A nanobody against a bacterial GIY-YIG nuclease family protein

What does this binder see when it looks at its target? The target is a bacterial protein of the GIY-YIG nuclease family, a family known for cutting DNA. The patch that the binder covers is mixed: part helix, part strand, part proline-rich loop, with greasy side chains lying next to charged ones of both signs. The binder is a nanobody, a single antibody domain that reaches out with three loops, CDR1, CDR2 and CDR3.

Target sequence: MSSWFLYLVRTERGALYTGVSTDVQRRLEQHDSGRGAKSLRGAGALRLAFCAEVGERARALSLEARVKRLGKAQKERLVAAQPPPDGLNELLEELSGHRGAASRSADEESS

Starting nanobody: EVQLVESGGGVVQPGGSLRLSCVASRIDYRFQTIAWYRQTPGNQRDWLATITIDGDTGYADSVKGRFTVSRDNAKNTVYLQMNSLRPEDTALYYCRDLAKNYWGQGTLVTVSS

Computed backbone of the complex, before any changes:
């Protein structure tokens, strides 16, 4: 069973795109050939700004959703910090802290 | 097929330093995001440090301040500078290209008096 990776790629204009994959290199090649995400077509050369092995598909999808909710500045802080895979949850809570503690999403939530 | 090759391991006294290197078997290979790991017998590989193509770095708390990862894109090489080495740093050290999920064969570091 292949492990899943959470990644962020940077476009030539500096934007950060978040994705998950079991084969990040192949996914990046798909983006370069125009067969990947539509939001990345025409974005120029992509550079891998963050990549972490996160294990199961469900965890990867959950982390992807949390990272996609971050604003640009918070994604930049994640990239600068380069957290280990087991430090992602803690960092994401810190980055979303003023909203995360009071979030109605709650639920998954727990407290 | 590409292989990653670690080098620079050896025996050193506590407090000493070593610099490990990670190179690819092909000169046209371009590293993406390289992570360093280490492993002791019977245990999982522990993540130590990561460096991206843009030079952003991250470190495990156990090595922060003592280890530095760097890259030289002209030589297509990634380094791990290990300072203030301790007996608990004794392990087999691996580099890994996370985008391509390639591992190296490992280089042994032994810290003993």
């Amino acid at each position: 069973m292949s492990s899943w990776f959470l990644y962020l790629v940077r476009t030539e204009r500096g934007a950060l795109y978040t994705g998950v994959s079991t084969d990040v290199q192949r996914r990046l090649e798909q983006h370069d050939s125009g067969r990947g995400a539509k939001s990345l077509r025409g974005a120029g050369a992509l550079r891998l700004a963050f990549c972490a092995e996160v294990g199961e598909r469900a965890r990867a999808l959950s982390l992807e959703a949390r990272v996609k909710r971050l604003g640009k500045a918070q994604k930049e802080r994640l990239v600068a910090a380069q957290p280990p895979p087991d430090g992602l949850n803690e960092l994401l809570e810190e980055l979303s802290g003023h909203r995360g503690a009071a979030s109605r999403s709650a639920d998954e939530e727990s407290s | 097929e590409v292989q990653l090759v670690e080098s620079g391991g050896g025996v050193v006294q506590p407090g000493g330093s070593l610099r490990l290197s990670c190179v690819a078997s092909r000169i046209d290979y371009r590293f993406q995001t390289i992570a360093w790991y280490r492993q002791t017998p019977g245990n999982q590989r522990d993540w130590l440090a990561t460096i991206t193509i843009d030079g952003d770095t991250g470190y495990a708390d156990s090595v922060k301040g003592r280890f530095t990862v760097s890259r030289d894109n002209a030589k297509n090489t990634v380094y791990l500078q290990m300072n203030s080495l301790r007996p608990e740093d004794t392990a087999l050290y691996y580099c890994r290209d996370l985008a391509k999920n390639y591992w190296g064969q490992g280089t042994l570091v032994t810290v003993s008096s």

Residues are numbered sequentially along each chain, so these are not standard antibody numbers. The structures and the binding outcomes discussed here all come from computer prediction, not from measurement.

How does the starting design hold on? In the model, CDR3 does much of the work. Its Arg96 forms a salt bridge with target Glu53, Leu98 rests against Cys51, Ala99 touches Val24 and shares a backbone hydrogen bond with Gln25, and Lys100 lies along Gln25. From CDR2, Asp54 pairs with target Arg47, while Thr52 and Asp56 sit against Gln82. Framework residue Trp47 covers Pro84. This is the first reference. An edit joins the reference only when the new design is predicted to bind better.

1. Would you expect I53T, in CDR2, to help this binder engage the target? No, it should hinder engagement: the design is predicted to be plainly worse, and Ile53 stays. In the reference, Ile53 only grazes target Arg47 and Leu48. Thr53 keeps no steady contact with either. Threonine is smaller and more polar than isoleucine, which probably suits a spot beside a leucine less well.

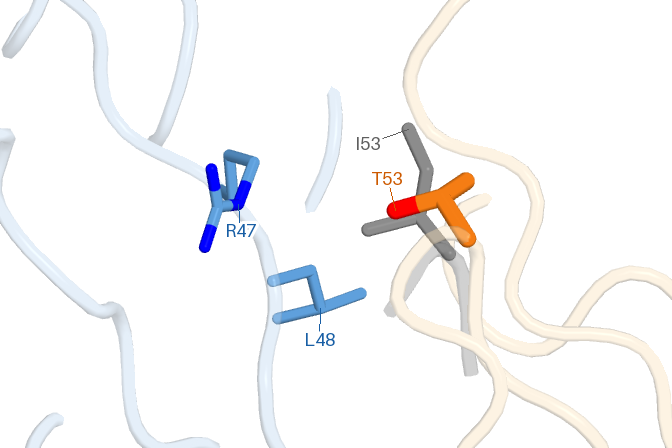
Close-up of I53T, with the old side chain in gray, the new one in orange and target residues Arg47 and Leu48 in blue. Only one of the repeated predictions is pictured each time, with dashes for its possible hydrogen bonds; a bond that most other predictions lack is treated as absent in the text.

2. Now to CDR3. What would you expect R96Y to do to the strength of binding, if anything? Probably weaken it; the predicted loss is a plain one, and Arg96 stays. Arg96 forms a salt bridge with target Glu53. For Tyr96 the model settles on no reliable placement, so there are no new contacts to read. Tyrosine carries no positive charge to offer a glutamate, and that is the likeliest reason for the drop.

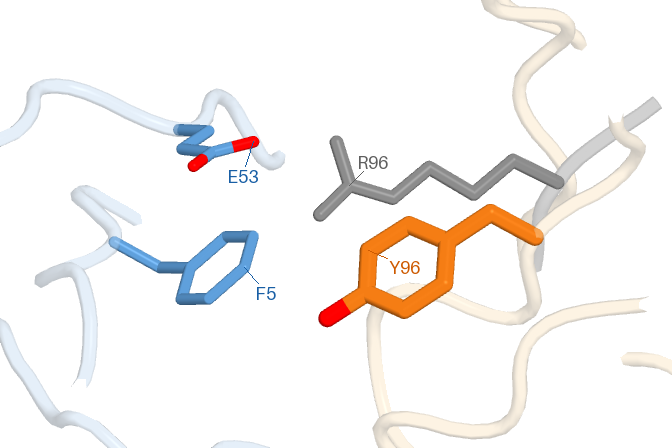
Close-up of R96Y with target residues Phe5 and Glu53.

3. Is the A99V variant, changed near the tip of CDR3, a poorer binder of the target than the reference? No, it is predicted to be a far better one, and Val99 is carried forward. Ala99 touches Val24 and has its backbone hydrogen bond to Gln25. Val99 gives up that bond but packs against both residues. Elsewhere, binder Arg30 gains a salt bridge with target Asp32, and binder Phe31 now rests on Leu28 and Leu46. A larger nonpolar side chain probably fills this helical surface better than alanine's single methyl.

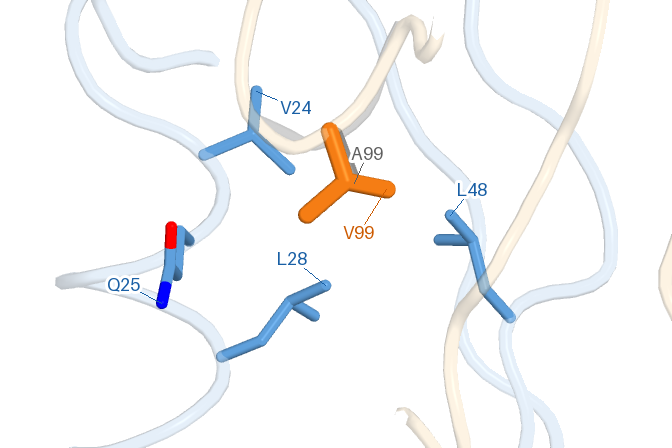
Close-up of A99V with target residues Val24, Gln25, Leu28 and Leu48.

4. Any binding benefit from T57I in CDR2 together with L98M in CDR3? None is predicted. The pair is a liability, plainly worse than the reference, and neither edit is kept. Yet at the edited positions little changes: Ile57 brushes Ala80, Ala81 and Gln82 just as Thr57 does, and Met98 still sits on Cys51. The losses are in CDR1, where Arg30 drops its salt bridge with Asp32 and Phe31 leaves Leu28 and Leu46, while Asp56 picks up Val79. The contacts don't show which edit is to blame.

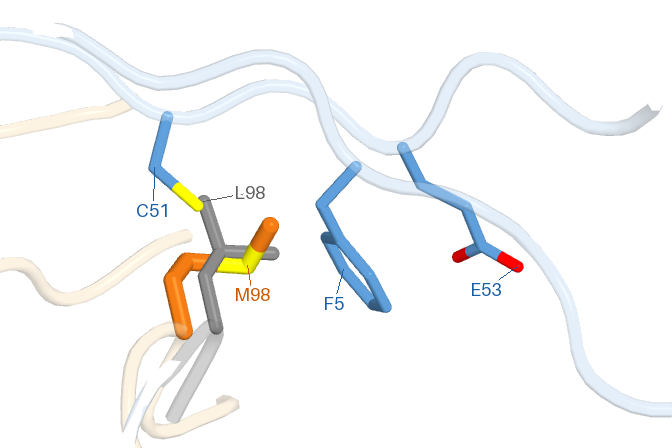
Close-up of L98M with target residues Phe5, Cys51 and Glu53.

5. If valine does well at position 99, would you expect V99I to help the binder engage the target further? No, it should hinder engagement, and by a large margin, so Val99 stays. The surprise is that Ile99 touches more: it keeps Val24 and Gln25 and adds Leu48 and Cys51. Meanwhile Phe31 loses Arg47, and Asn101 loses target Phe5. One extra carbon may be enough to push the neighboring contacts out of place.

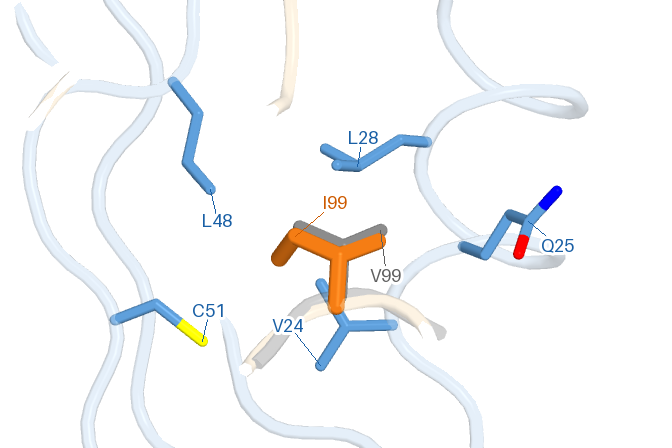
Close-up of V99I with target residues Val24, Gln25, Leu28, Leu48 and Cys51.

6. What would you expect I53K and V99Y, made together, to do to the strength of binding, if anything? Probably weaken it greatly, so both reference residues stay. Ile53 grazes Arg47 and Leu48, and Val99 packs on Val24 and Gln25; neither replacement has a trustworthy modelled position. Lysine would bring a positive charge toward Arg47, and tyrosine is much bulkier than valine, so either could plausibly do harm. Made together, they can't be judged apart.

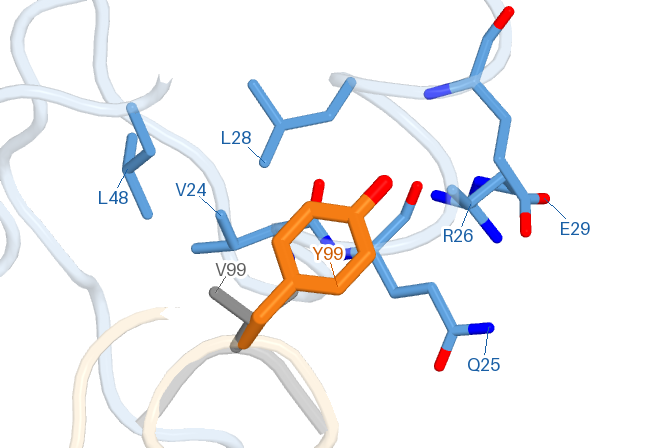
Close-up of V99Y, the variant laid onto the earlier design's pose, with target residues Val24, Gln25, Arg26, Leu28, Glu29 and Leu48.

7. Is the variant with D54W in CDR2 and K100N in CDR3 a poorer binder of the target than the reference? Yes, a far poorer one by prediction, and neither edit is kept. Asp54 has a salt bridge with target Arg47; Trp54 still lies against that arginine but can't pair with its charge. Asn100 stays on Gln25, as Lys100 does. Phe31 also loses its contact with Arg47. Tryptophan's sheer size may be crowding this corner, though the share owed to each edit remains unknown.

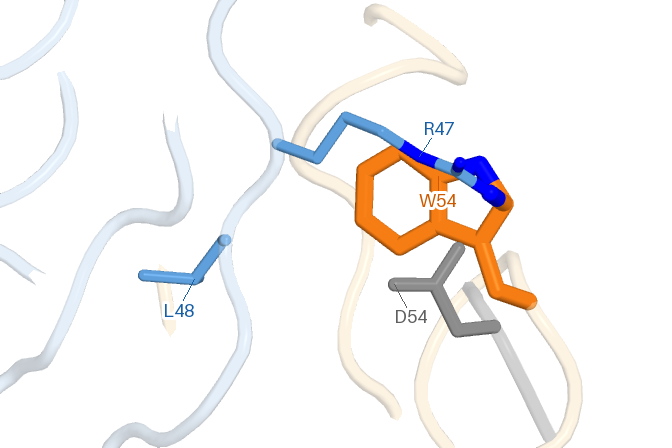
Close-up of D54W with target residues Arg47 and Leu48.

8. Any binding benefit from G58Q, at the far end of CDR2? None; it's a serious liability, with binding predicted to be far worse, and Gly58 stays. Glycine has no side chain, and here it lightly meets target Ala81 and Gln82. Gln58 can't be placed with any confidence. The likely trouble is room: a long side chain now has to fit where there was none.

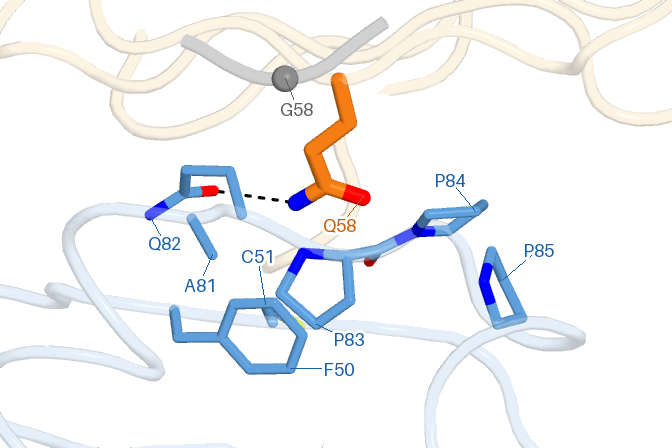
Close-up of G58Q with target residues Phe50, Cys51, Ala81, Gln82, Pro83, Pro84 and Pro85.

9. Would you expect T52N, in the middle of CDR2, to help this binder engage the target? Yes, it should help: the predicted gain is plain, and Asn52 joins Val99 in the reference. Thr52 rests on target Gln82. Asn52 does too, and its side chain adds a hydrogen bond to the backbone of Ala49. Nearby, Asp56 now touches Ala80. Asparagine's longer, polar side chain probably reaches a strand backbone that threonine leaves unused.

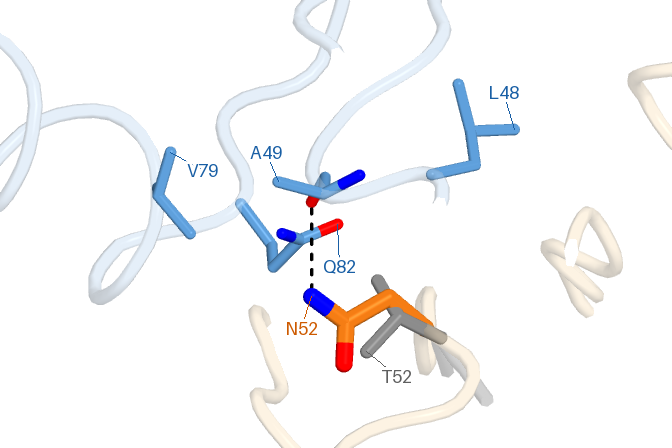
Close-up of T52N with target residues Leu48, Ala49, Val79 and Gln82.

10. Asparagine and aspartate are nearly the same size. So what would you expect N52D to do to the strength of binding, if anything? Probably weaken it, and by a lot; Asn52 stays. The reference has the hydrogen bond to Ala49's backbone and the contact with Gln82, whereas Asp52 gets no dependable pose. With size almost unchanged, the new negative charge is the natural suspect.

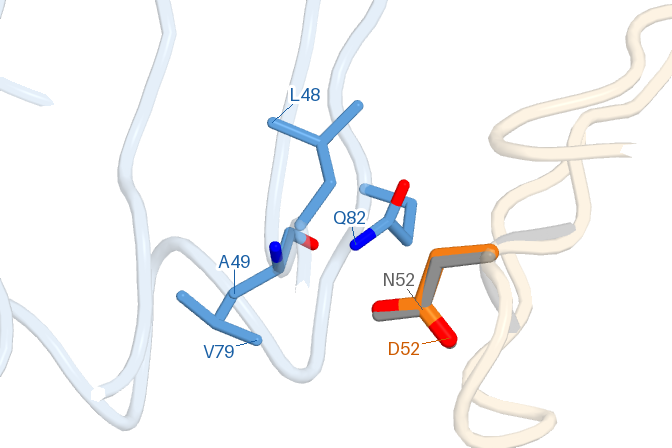
Close-up of N52D, the variant laid onto the earlier design's pose, with target residues Leu48, Ala49, Val79 and Gln82.

11. Is the F31L variant, changed in CDR1, a poorer binder of the target than the reference? Yes, a far poorer one is predicted, and Phe31 stays. Phe31 lies across Leu28, Asp32, Leu46, Arg47 and Leu48, while Leu31 holds on to nothing steadily. Arg30 loses both its salt bridge with Asp32 and its backbone hydrogen bond with Leu48, and Val99 comes off Leu28. Thr50 does gain Gln82. Leucine is greasy too, so what seems to be missing is phenylalanine's broad aromatic ring.

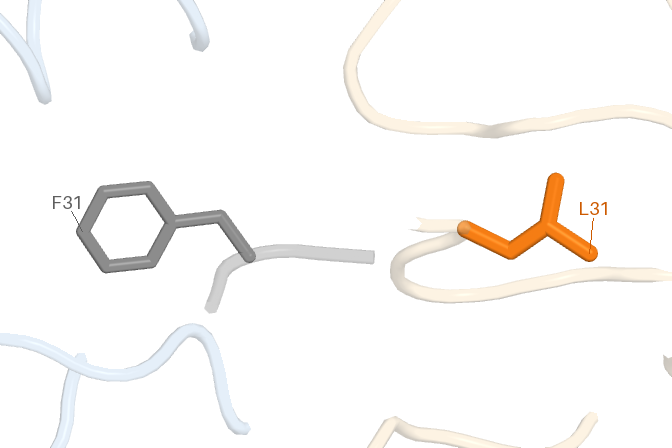
Close-up of F31L, the old binder laid onto the new pose, with no target residue close enough to be drawn.

12. Any binding benefit from T57I and G58F, side by side in CDR2? None; the pair is a liability, predicted to bind far worse, and neither is kept. Thr57 lightly touches Ala80, Ala81 and Gln82, and Gly58 touches the last two. Neither new side chain is placed reliably. Phenylalanine is very large for a position that holds glycine, which may be the main problem, but the pair doesn't prove it.

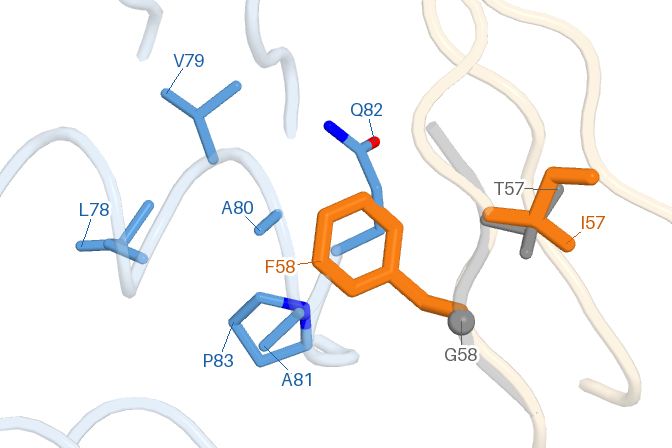
Close-up of G58F and T57I, the variant laid onto the earlier design's pose, with target residues Leu78, Val79, Ala80, Ala81, Gln82 and Pro83.

13. Would you expect F31L in CDR1, now joined by D56R in CDR2, to help this binder engage the target? No, it should hinder engagement badly, and the reference is unchanged. Leu31 again finds no steady partner, and both Arg30 contacts are lost again. Arg56 keeps Val79 and Gln82 but loses Ala80, and it sits near target Arg10, where like charges should repel. Asn52 shifts its hydrogen bond to Leu48's backbone and swaps Gln82 for Ala49, while Trp47 gains Pro85. Since F31L alone is already predicted to be far worse, this design can't tell us what D56R does by itself.

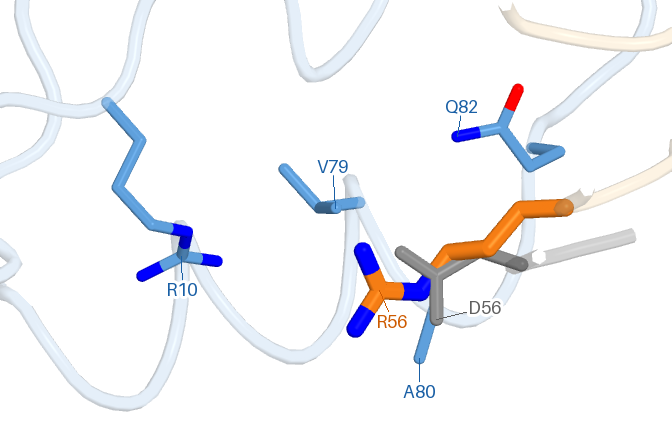
Close-up of D56R with target residues Arg10, Val79, Ala80 and Gln82.

14. What would you expect N52M and G58M, both in CDR2, to do to the strength of binding, if anything? Probably weaken it greatly; Asn52 and Gly58 stay. The reference has Asn52's hydrogen bond to Ala49 and its contact with Gln82, plus Gly58's light touch on Ala81 and Gln82. Neither methionine has a believable modelled position. Methionine can't replace asparagine's polar group, and at 58 it adds bulk; the two effects can't be separated here.

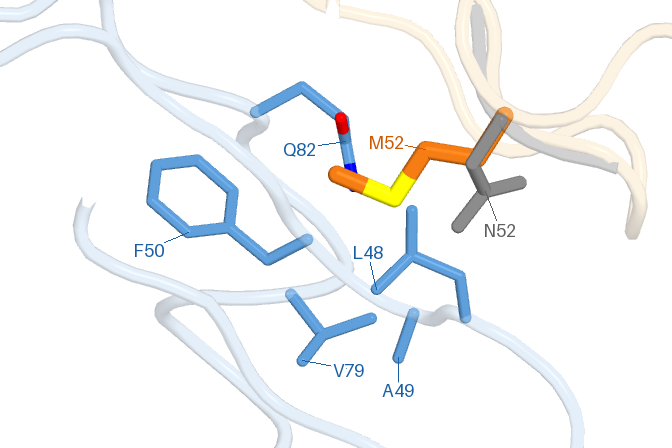
Close-up of N52M, the variant laid onto the earlier design's pose, with target residues Leu48, Ala49, Phe50, Val79 and Gln82.

15. Asp54 has a salt bridge with target Arg47. Is the D54Q variant, which gives it up, a poorer binder of the target than the reference? No, it is predicted to be about equivalent, and with no gain to bank, Asp54 stays. Gln54 only skims Arg10 and Arg47. In CDR1, though, Arg30 gains a salt bridge with target Glu29, even as the binder's Asp28 comes near that same like-charged residue. The new charge pair may make up for the lost one.

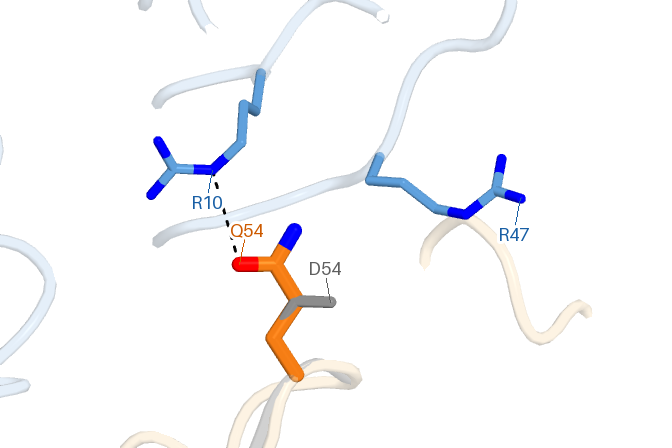
Close-up of D54Q with target residues Arg10 and Arg47.

16. Any binding benefit from I53P and T57V, both in CDR2? Yes, a plain predicted benefit, and both edits enter the reference. Ile53 only grazes Arg47 and Leu48. Pro53 packs on Leu48, and its own backbone makes a hydrogen bond to Arg47. Val57 keeps the same light contacts with Ala80, Ala81 and Gln82 that Thr57 has, and Arg30 now also lies against Arg47. Proline's nonpolar ring probably suits Leu48, but without the single edits, the credit stays shared.

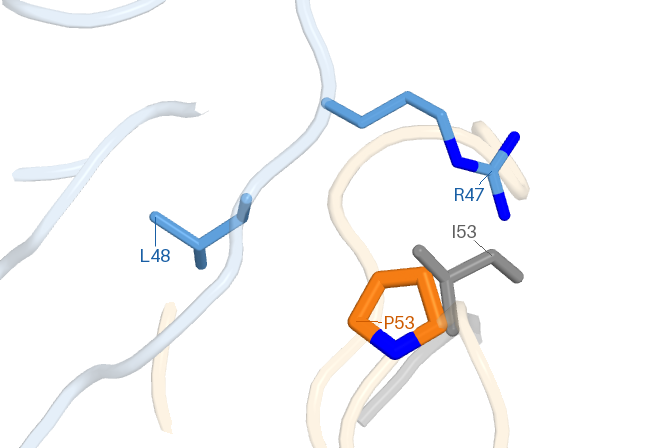
Close-up of I53P with target residues Arg47 and Leu48.

Which design stands at the end? It is this last one, carrying A99V, T52N, I53P and T57V, and it is predicted to bind far better than the starting nanobody.

Final nanobody: EVQLVESGGGVVQPGGSLRLSCVASRIDYRFQTIAWYRQTPGNQRDWLATINPDGDVGYADSVKGRFTVSRDNAKNTVYLQMNSLRPEDTALYYCRDLVKNYWGQGTLVTVSS

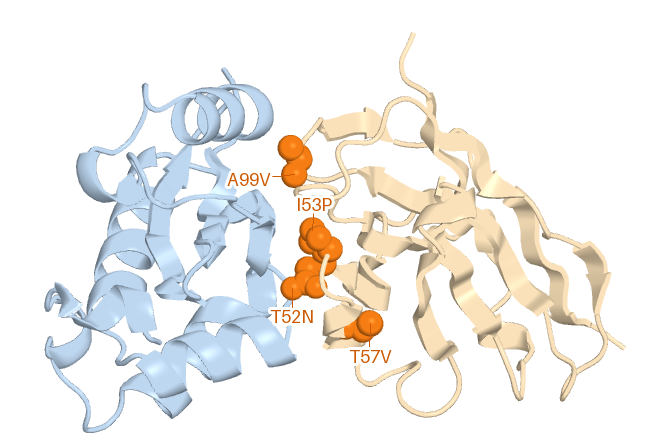
The whole final complex, with the target in pale blue, the binder in pale orange, and the side chains that differ from the starting design as orange spheres.

So what does this target want from a binder? The predictions favor a medium-sized nonpolar residue at 99, against Val24, Gln25 and Leu28: valine beats alanine, isoleucine is already too much, and tyrosine fails in company with another edit. They favor phenylalanine at 31, where leucine loses the whole greasy patch around Leu28, Leu46 and Leu48. At 52 they favor a neutral polar side chain that can bond to Ala49's backbone. Aspartate does badly there, and so does methionine, though only in a pair. At 96 they favor a positive charge facing Glu53.

At 53, a nonpolar residue beside Leu48 looks best. Threonine is worse, and proline appears in the winning pair, with its share of the credit unsettled. Position 58 is best left as glycine, since glutamine alone is strongly disfavored and both larger nonpolar residues fail in pairs. Position 54 is more forgiving: aspartate pairs with Arg47, glutamine does about as well, and tryptophan fails only alongside another edit. Position 57 tolerates valine in the best design, while isoleucine has appeared only in losing pairs.

What is to be avoided, then? Bulk at 58 and beyond valine at 99, a negative charge at 52, and the loss of the aromatic ring at 31. And one caution: more contacts at the edited residue don't guarantee a better prediction, as isoleucine at 99 shows.